The target is an Enterococcus Mga helix-turn-helix domain-containing protein.

Target sequence: MKVVRFLDRLDNFANNRLYISYIRRFFNISKKDSLDIIEILVNLDIVEPRYKIQFSERFLPIEYDYMREIPSTIFDEELHEDIPIDFNKNVFVFFKVIANE

Starting nanobody, numbered sequentially like the target: QVQLQESGGGLVQAGESLRLSCAASGGTSSIRVMGWFRQAPGKEREFVASIDVRDGTTYAMDFVKGRFTISRDNSKNTLYLQMNSLKPEDTAVYYCAAMGLRLLSGFEELYKYWGQGTQVTVSS

Predicted starting complex, target first:
Amino acid sequence: MKVVRFLDRLDNFANNRLYISYIRRFFNISKKDSLDIIEILVNLDIVEPRYKIQFSERFLPIEYDYMREIPSTIFDEELHEDIPIDFNKNVFVFFKVIANE
Amino acid sequence: QVQLQESGGGLVQAGESLRLSCAASGGTSSIRVMGWFRQAPGKEREFVASIDVRDGTTYAMDFVKGRFTISRDNSKNTLYLQMNSLKPEDTAVYYCAAMGLRLLSGFEELYKYWGQGTQVTVSS
């Protein structure tokens, strides 16, 4: 029953974004077990990984479909300057729910 | 459960080479990507390189390109990191890690299995 409720919630997500922390809390399970669920969802084409950039404690509006698309610098509209992107500090992953899959 | 064991760390002089090994055992059929991370004293753990164990595709960070090569022996389920032209800033504990997701990812939160780490110290 929890799996059915979880899948129903995925259809109703306004932003279509899924985080590992949500799965951990929904099922009350470990991080490792949450990754097992993510692997199943990816293998079933229910979700895909996406990448976003955090700089100065805020997330930039641009999102990337592939890690190789992330440039070494990005123009920040708020600062009016190019900012350097450090993969280990600035890049975050989330999982996007794929509609009609 | 999958178990990862690193070996090959040690003390070397700047400019020298080391090869790290990571032996994988247990339910290794669940592994799709393996990678190396490192953590210097007082710093956050950082991604170094990864390899897709099915097709051999690799990804490495710019700070190690040209010096470090990730590879794998398919017959032995063993991951390698060949480290050439070592510098004092390469001093860190190096961790082997593995995940089941089919992407070359440096996000440590996606890695399910971790080794205990092996120390690499590079002196000037």
């Amino acid at each position: 029953m929890k799996v059915v409720r979880f899948l129903d919630r995925l259809d109703n997500f306004a932003n279509n974004r899924l985080y590992i922390s949500y799965i951990r809390r929904f099922f009350n399970i470990s991080k490792k077990d949450s990754l097992d669920i993510i692997e199943i969802l990816v293998n079933l084409d229910i979700v895909e990984p996406r990448y976003k950039i955090q700089f100065s404690e805020r997330f930039l509006p641009i999102e990337y479909d592939y890690m190789r698309e992330i440039p070494s610098t990005i123009f920040d509209e708020e600062l009016h300057e190019d900012i350097p992107i450090d993969f280990n500090k600035n890049v975050f992953v989330f999982f996007k729910v794929i509609a009609n899959e | 459960q999958v178990q990862l064991q690193e070996s090959g760390g040690g003390l070397v002089q700047a400019g020298e080479s080391l090869r790290l090994s990571c032996a994988a055992s247990g339910g290794t059929s669940s592994i799709r990507v393996m990678g190396w991370f490192r953590q210097a004293p007082g710093k956050e753990r950082e991604f170094v390189a990864s390899i897709d164990v099915r097709d051999g595709t690799t990804y490495a960070m710019d700070f190690v390109k040209g010096r470090f090569t990730i590879s794998r022996d398919n017959s032995k389920n063993t991951l390698y990191l060949q480290m050439n032209s070592l510098k004092p800033e390469d001093t860190a504990v190096y961790y082997c890690a593995a995940m089941g997701l089919r992407l070359l990812s440096g996000f440590e939160e996606l890695y399910k299995y971790w080794g205990q780490g092996t120390q690499v110290t590079v002196s000037s």

All structures and shifts in binding described here were computed, and none was measured.

## Step 1: position 112

Changing K to T at position 112, in the binder's CDR3, made predicted binding weaker. K112 had lain against the target's K32 and L35 and formed salt bridges with D36 and E39, whereas T112 kept only the K32 contact. Threonine is short and uncharged, so losing the pairing with that acidic helix face was the likely cost. The starting design remained the current lead.

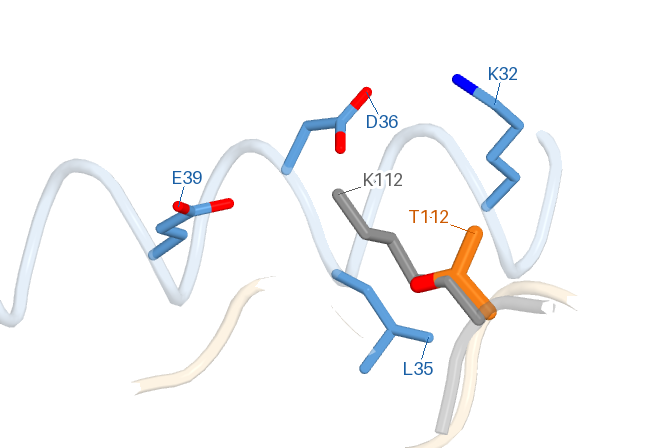
K to T at position 112 near K32, L35, D36 and E39, with the old side chain in gray, the new one in orange and target residues in blue. Each close-up shows one of several predicted models, with close polar atoms joined by dashes; only those that persist from model to model count as bonds in the text.

## Step 2: position 101

With L to N at position 101 in CDR3, the modelled interface deteriorated sharply. L101 had rested on the target's I38, E39 and V42, a largely nonpolar helical patch. The variant could not be placed reliably, so its contacts are unknown, but a polar amide would probably be a poor match for that surface. The change was dropped.

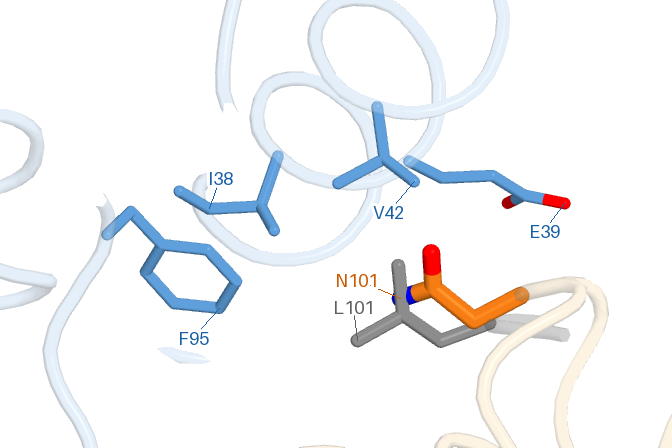
L to N at position 101, with target residues I38, E39, V42 and F95.

## Step 3: positions 100, 105 and 109

Three CDR3 changes, G to L at position 100, S to P at position 105 and E to S at position 109, came out far behind in the prediction. Beforehand, G100 and S105 had only grazed the target's E39 and M67, respectively, while E109 had leaned on I20. No dependable binding geometry emerged afterwards. Replacing glycine or adding proline can restrict a loop's shape, but the blame could not be assigned, and all three were discarded.

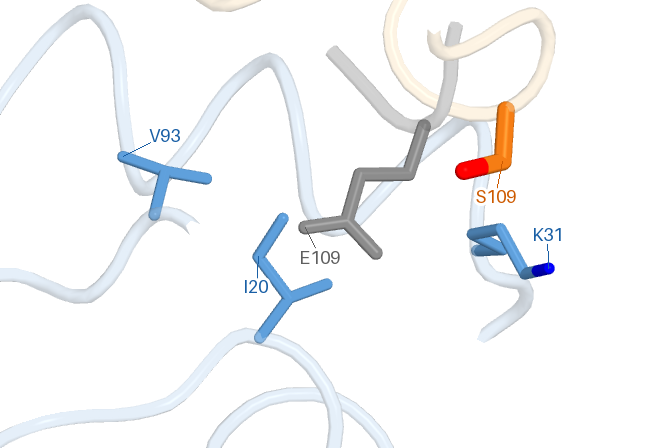
E to S at position 109, with target residues I20, K31 and V93.

## Step 4: position 109

On its own, E to A at position 109 underperformed in silico. The binder's E109 had sat against the target's I20, while alanine only brushed I20, K31 and L35. Elsewhere, the binder's K112 lost contact with K32, and its Y59 gained one with R68. Glutamate's length may have mattered here, since its methylene groups can cover a nonpolar neighbour. E109 stayed.

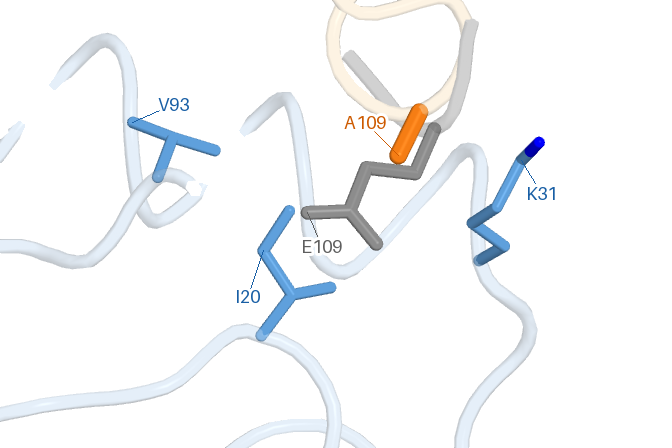
E to A at position 109, with target residues I20, K31 and V93.

## Step 5: positions 55, 101 and 102

The modelled interface improved with D to S at position 55 in CDR2, plus L to I at position 101 and R to N at position 102 in CDR3. Position 55 had no lasting target contact in either form, and I101 covered the same I38, E39 and V42 as leucine.

What was new was hydrogen bonding to the target's N43, through backbone bonds involving the binder's N102 and G100; R102 had found no stable partner. The loop may have settled better against the helix, though no single change could be credited. This variant became the current lead.

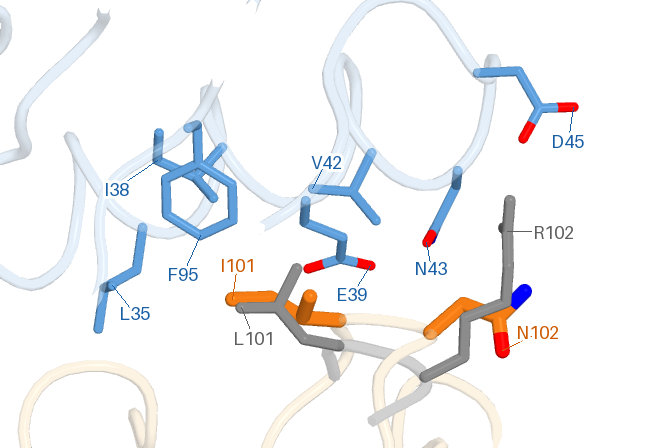
L to I at position 101 and R to N at position 102, with target residues including I38, E39, V42 and N43.

## Step 6: positions 59, 100 and 107

Predicted binding was weaker after Y to L at position 59 in CDR2, G to L at position 100 and F to Y at position 107 in CDR3. L59 kept the target's M67 and added R68, while L100 traded the N43 hydrogen bond for contact with E39. Y107 held on to F87, F92 and V93 but lost Y51, M67 and V91, perhaps because its hydroxyl suited this mostly nonpolar site poorly.

The binder's E109, L110 and K112 also lost I20, V93 and L35, respectively. New contacts from its F47 to M67 and S105 to Y51 apparently did not compensate, and the set was left behind.

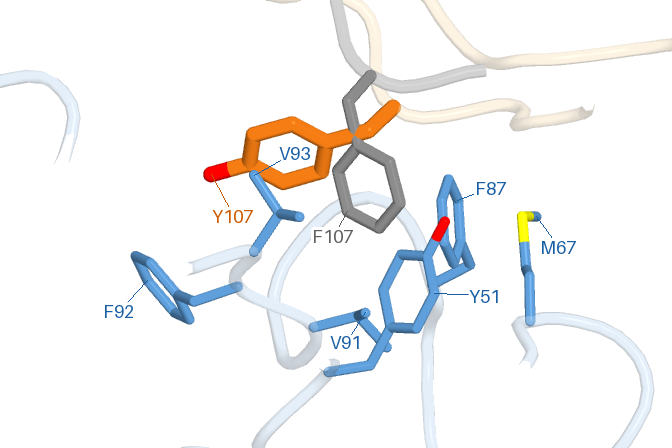
F to Y at position 107, with target residues Y51, M67, F87, V91, F92 and V93.

## Step 7: position 107

The single change F to M at position 107 outperformed the current lead in silico. Methionine retained the target's Y51, M67, V91, F92 and V93, giving up only F87. The binder's S105 gained a hydrogen bond to Y51 and its Y59 reached R68, although F47 lost its backbone hydrogen bond to N88 and K112 left L35. A flexible nonpolar chain may have fitted here more easily than a rigid ring, letting its neighbours settle. M107 was carried forward.

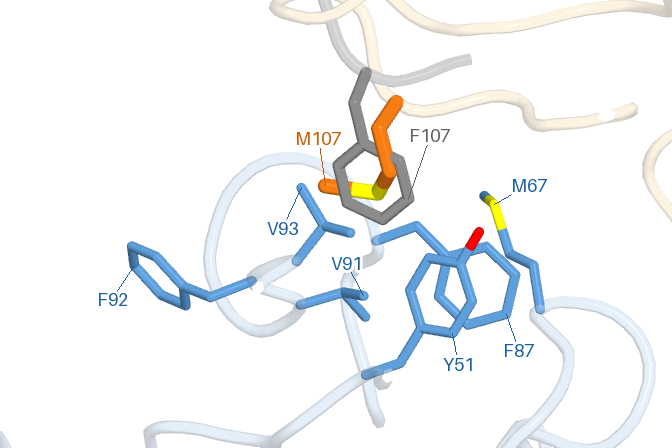
F to M at position 107, with target residues Y51, M67, F87, V91, F92 and V93.

## Step 8: positions 32, 103 and 105

Together, R to N at position 32 in CDR1, L to R at position 103 and S to T at position 105 in CDR3 were predicted to be advantageous. L103 had touched only the target's P49. R103 kept that contact, added V42 and formed salt bridges with D45 and E48, a natural fit for a long side chain with a positive tip.

T105 preserved the hydrogen bond to Y51, and N32 skimmed N43 as arginine had, while the binder's N102 now nestled against N43. The charge pairing was the most plausible source of the gain, but it was not tested alone. All three changes entered the current lead.

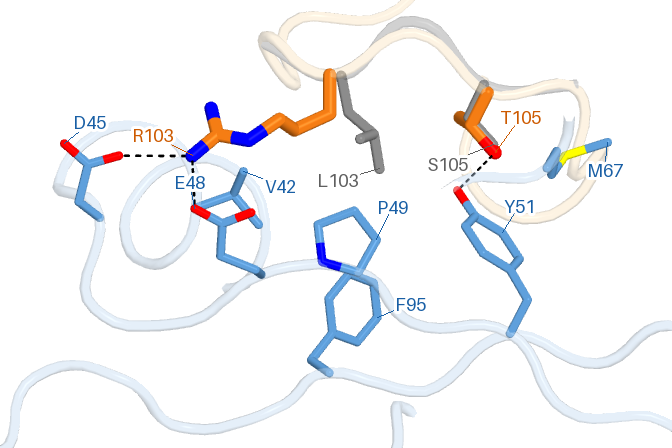
L to R at position 103 and S to T at position 105, with target residues including V42, D45, E48, P49 and Y51.

## Step 9: position 107

Going back from M to F at position 107 came out behind in the prediction. The ring contacted the target's Y51, V91, F92 and V93 but missed M67. The binder's E109 shifted from V93 to K31, and its framework E44 met N88. Methionine had now beaten phenylalanine in two backgrounds, supporting the idea that a rigid ring fitted less comfortably, and it was kept.

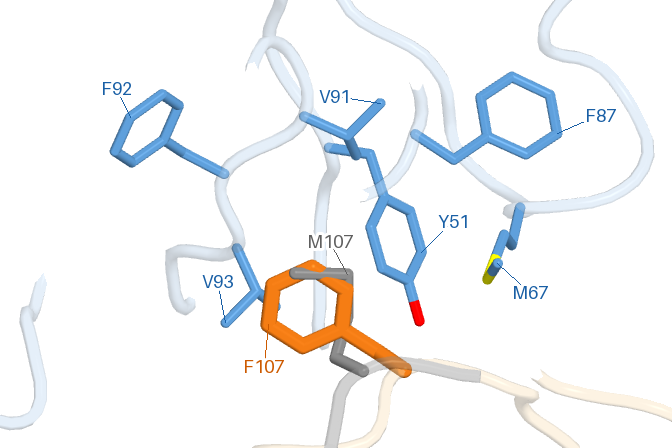
M to F at position 107, with target residues Y51, M67, F87, V91, F92 and V93.

## Step 10: position 104

The modelled interface deteriorated when L was changed to F at position 104 in CDR3. Both side chains made only glancing contact with the target's Y51, and nothing else was gained or lost, so the contacts did not explain the result. L104 was retained.

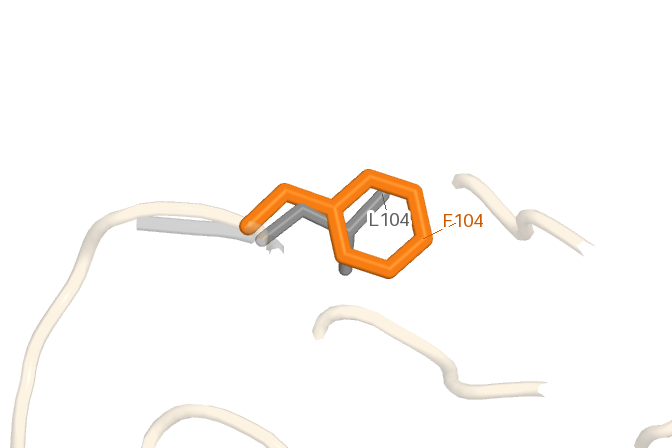
L to F at position 104, with no target residue near enough to be drawn.

## Step 11: positions 102, 104 and 106

A CDR3 set of N to V at position 102, L to M at position 104 and G to F at position 106 was predicted to be highly damaging. V102 kept the backbone hydrogen bond and close contact with the target's N43, but lost the additional hydrogen bond asparagine had made. M104 stayed marginal. F106 lodged against M67, I70, F87 and V91, where glycine had hardly reached M67.

Meanwhile, the binder's M107 lost M67, and its R103 lost V42 and the D45 salt bridge and came near the target's like-charged R50. The new ring may have gained its contacts by displacing the rest of the loop. None of these changes was kept.

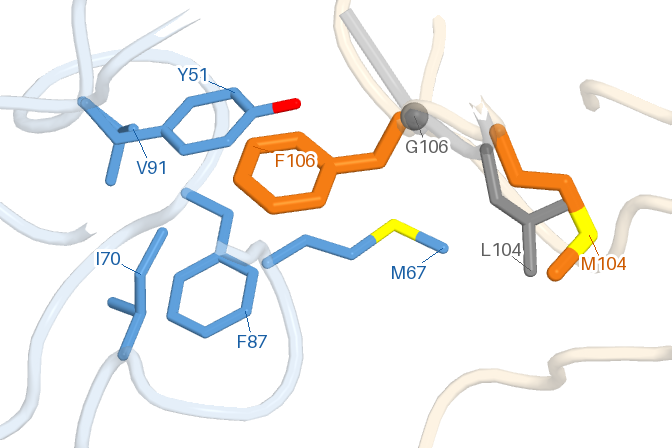
G to F at position 106 and L to M at position 104, with target residues Y51, M67, I70, F87 and V91.

## Step 12: positions 55, 57 and 107

S to D at position 55 and T to S at position 57 in CDR2, with M to A at position 107, left predicted binding about the same. Neither CDR2 position engaged the target consistently, before or after. A107 touched only V93, giving up Y51, M67, V91 and F92 at a surprisingly small cost that the contacts did not account for. Unless the CDR2 changes masked a loss, avoiding a bulky ring at 107 may have mattered more than filling the site. The current lead stood.

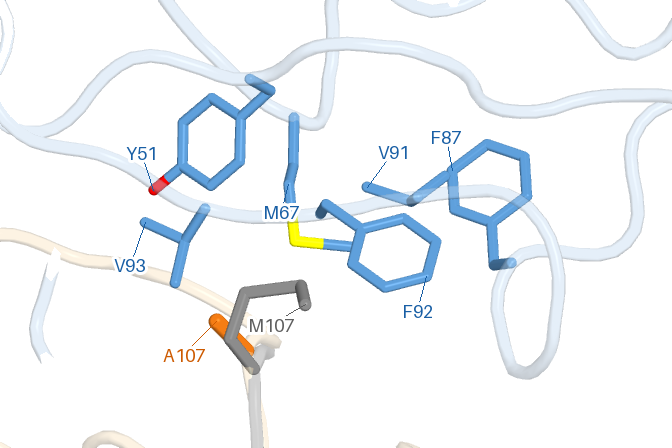
M to A at position 107, with target residues Y51, M67, F87, V91, F92 and V93.

## Step 13: positions 100, 101 and 110

Predicted binding was much weaker with G to K at position 100, I to Q at position 101 and L to I at position 110, all in CDR3. In the current lead, G100 had hydrogen bonded to the target's N43, I101 had covered I38, E39 and V42, and L110 had rested on V93 and F95. The variant's placement was too uncertain to interpret. A polar amide at 101 echoed step 2 and was a reasonable suspect, though the other changes could have contributed. The set was rejected.

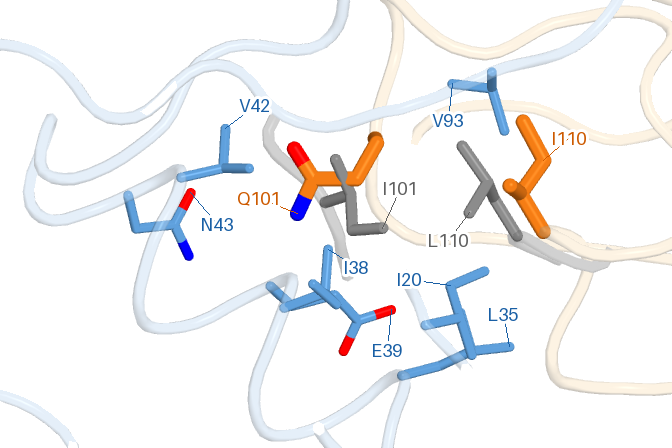
I to Q at position 101 and L to I at position 110, with target residues including I38, E39, V42 and V93.

## Step 14: position 59

Taken alone, Y to L at position 59 was predicted to be tolerated. Leucine met the target's M67 and R68 just as tyrosine had, although the binder's M107 lost M67. The aromatic ring and hydroxyl thus seemed dispensable, which suggested that the setback in step 6 came from the other changes. With no gain, Y59 stayed.

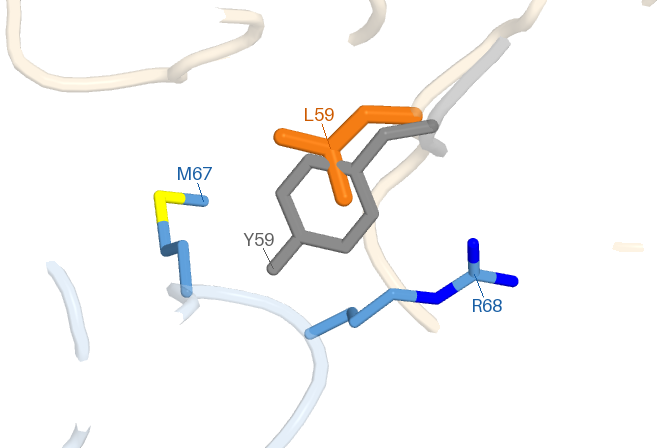
Y to L at position 59, with target residues M67 and R68.

## Step 15: positions 103, 105 and 107

Combining R to Y at position 103, T to S at position 105 and M to F at position 107 badly underperformed in silico. Y103 kept the target's P49 and hydrogen bonded to the backbone of D65, but lost V42 and the salt bridges to D45 and E48. S105 no longer bonded to Y51, and F107 gained F87 while losing Y51, M67 and F92. Serine had made the Y51 bond in earlier designs, so the missing charge and the returning ring were likelier causes. The current lead was unchanged.

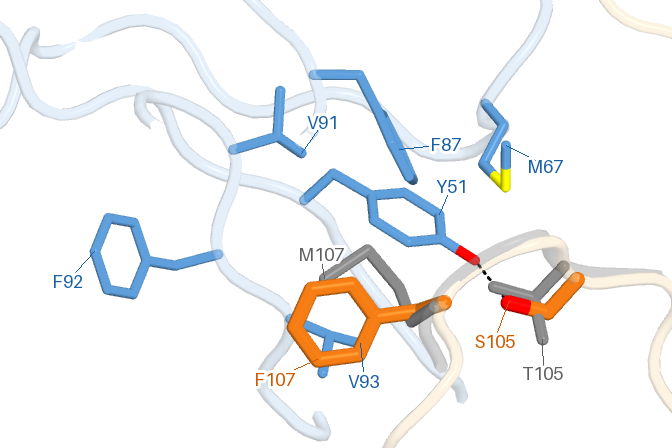
M to F at position 107 and T to S at position 105, with target residues including Y51, M67, F87 and V93.

## Step 16: position 100

G to K at position 100, this time by itself, came out level in the prediction. K100 preserved the backbone hydrogen bond to the target's N43 and lay against E39 without forming a salt bridge, while the binder's K112 regained L35. Glycine was evidently not essential, which pointed to position 101 or 110 as the trouble in step 13. Lysine offered no advantage and was not adopted.

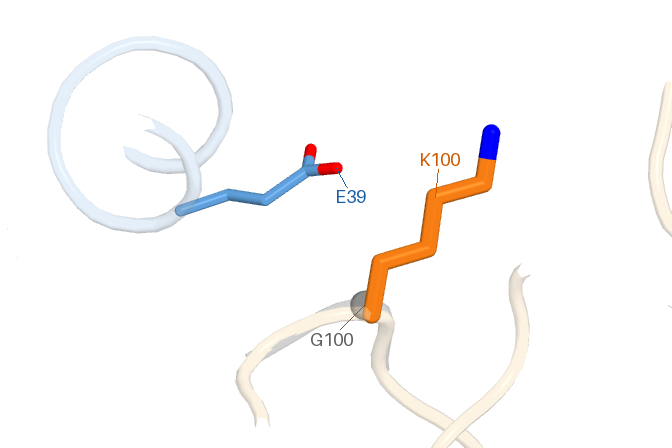
K in place of G at position 100, with target residue E39.

## Step 17: positions 59, 103 and 105

The modelled interface deteriorated markedly with Y to R at position 59, R to N at position 103 and T to G at position 105. R59 kept the target's M67 but lost R68, possibly through charge repulsion. N103 retained P49 and hydrogen bonded to Y51, but gave up V42, D45 and E48. G105 had no hydroxyl to offer Y51, and the binder's N102 lost its backbone bond and close contact with N43. As in step 15, losing R103 accompanied a large drop without being isolated. These changes were discarded.

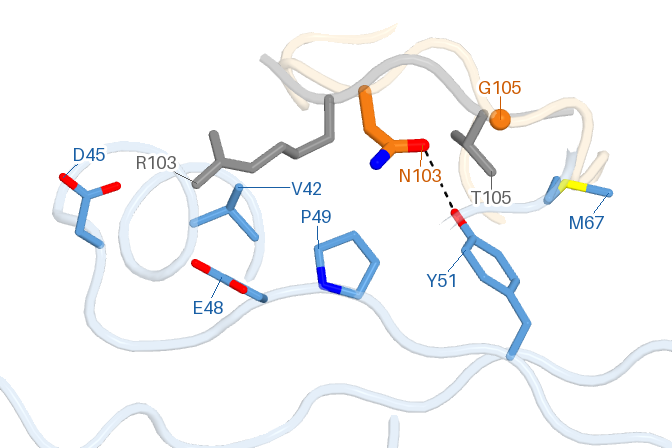
R to N at position 103 and T to G at position 105, with target residues including D45, E48, P49 and Y51.

## The final design

The best design was the one from step 8, with a confidently modelled interface and much stronger predicted binding than the start. It carried R to N at position 32, D to S at 55, L to I at 101, R to N at 102, L to R at 103, S to T at 105 and F to M at 107.

Final sequence: QVQLQESGGGLVQAGESLRLSCAASGGTSSINVMGWFRQAPGKEREFVASIDVRSGTTYAMDFVKGRFTISRDNSKNTLYLQMNSLKPEDTAVYYCAAMGINRLTGMEELYKYWGQGTQVTVSS

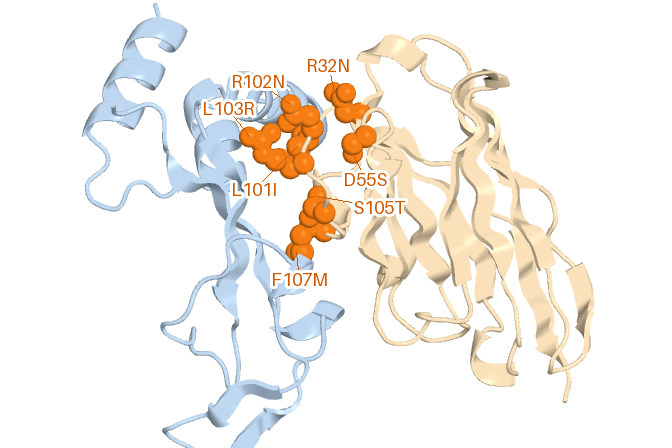
The final complex, with the target in pale blue, the binder in pale orange and side chains that differ from the start as orange spheres.

Against this target, the predictions favored an interface carried mainly by CDR3. Along the target's helix, they favored aliphatic I or L at binder position 101 over I38 and V42, hydrogen bonds from positions 100 and 102 to N43, and a positive K112 beside D36. Beyond it, the preferred arrangement paired R103 with D45 and E48 and placed a small hydroxyl side chain at 105 against Y51.

On the nonpolar strands, methionine was favored at 107, although alanine appeared tolerable, with the long E109 reaching I20 and L110 covering V93 and F95. At the edge, Y or L served at 59 against M67 and R68, and framework M61 rested on F87.

The predictions argued against polar amides at 101, shortening 109 or 112, and phenylalanine at 104 or 107. On evidence from combined changes only, they also disfavored removing the charge at 103, tyrosine at 107 and a bulky ring at 106.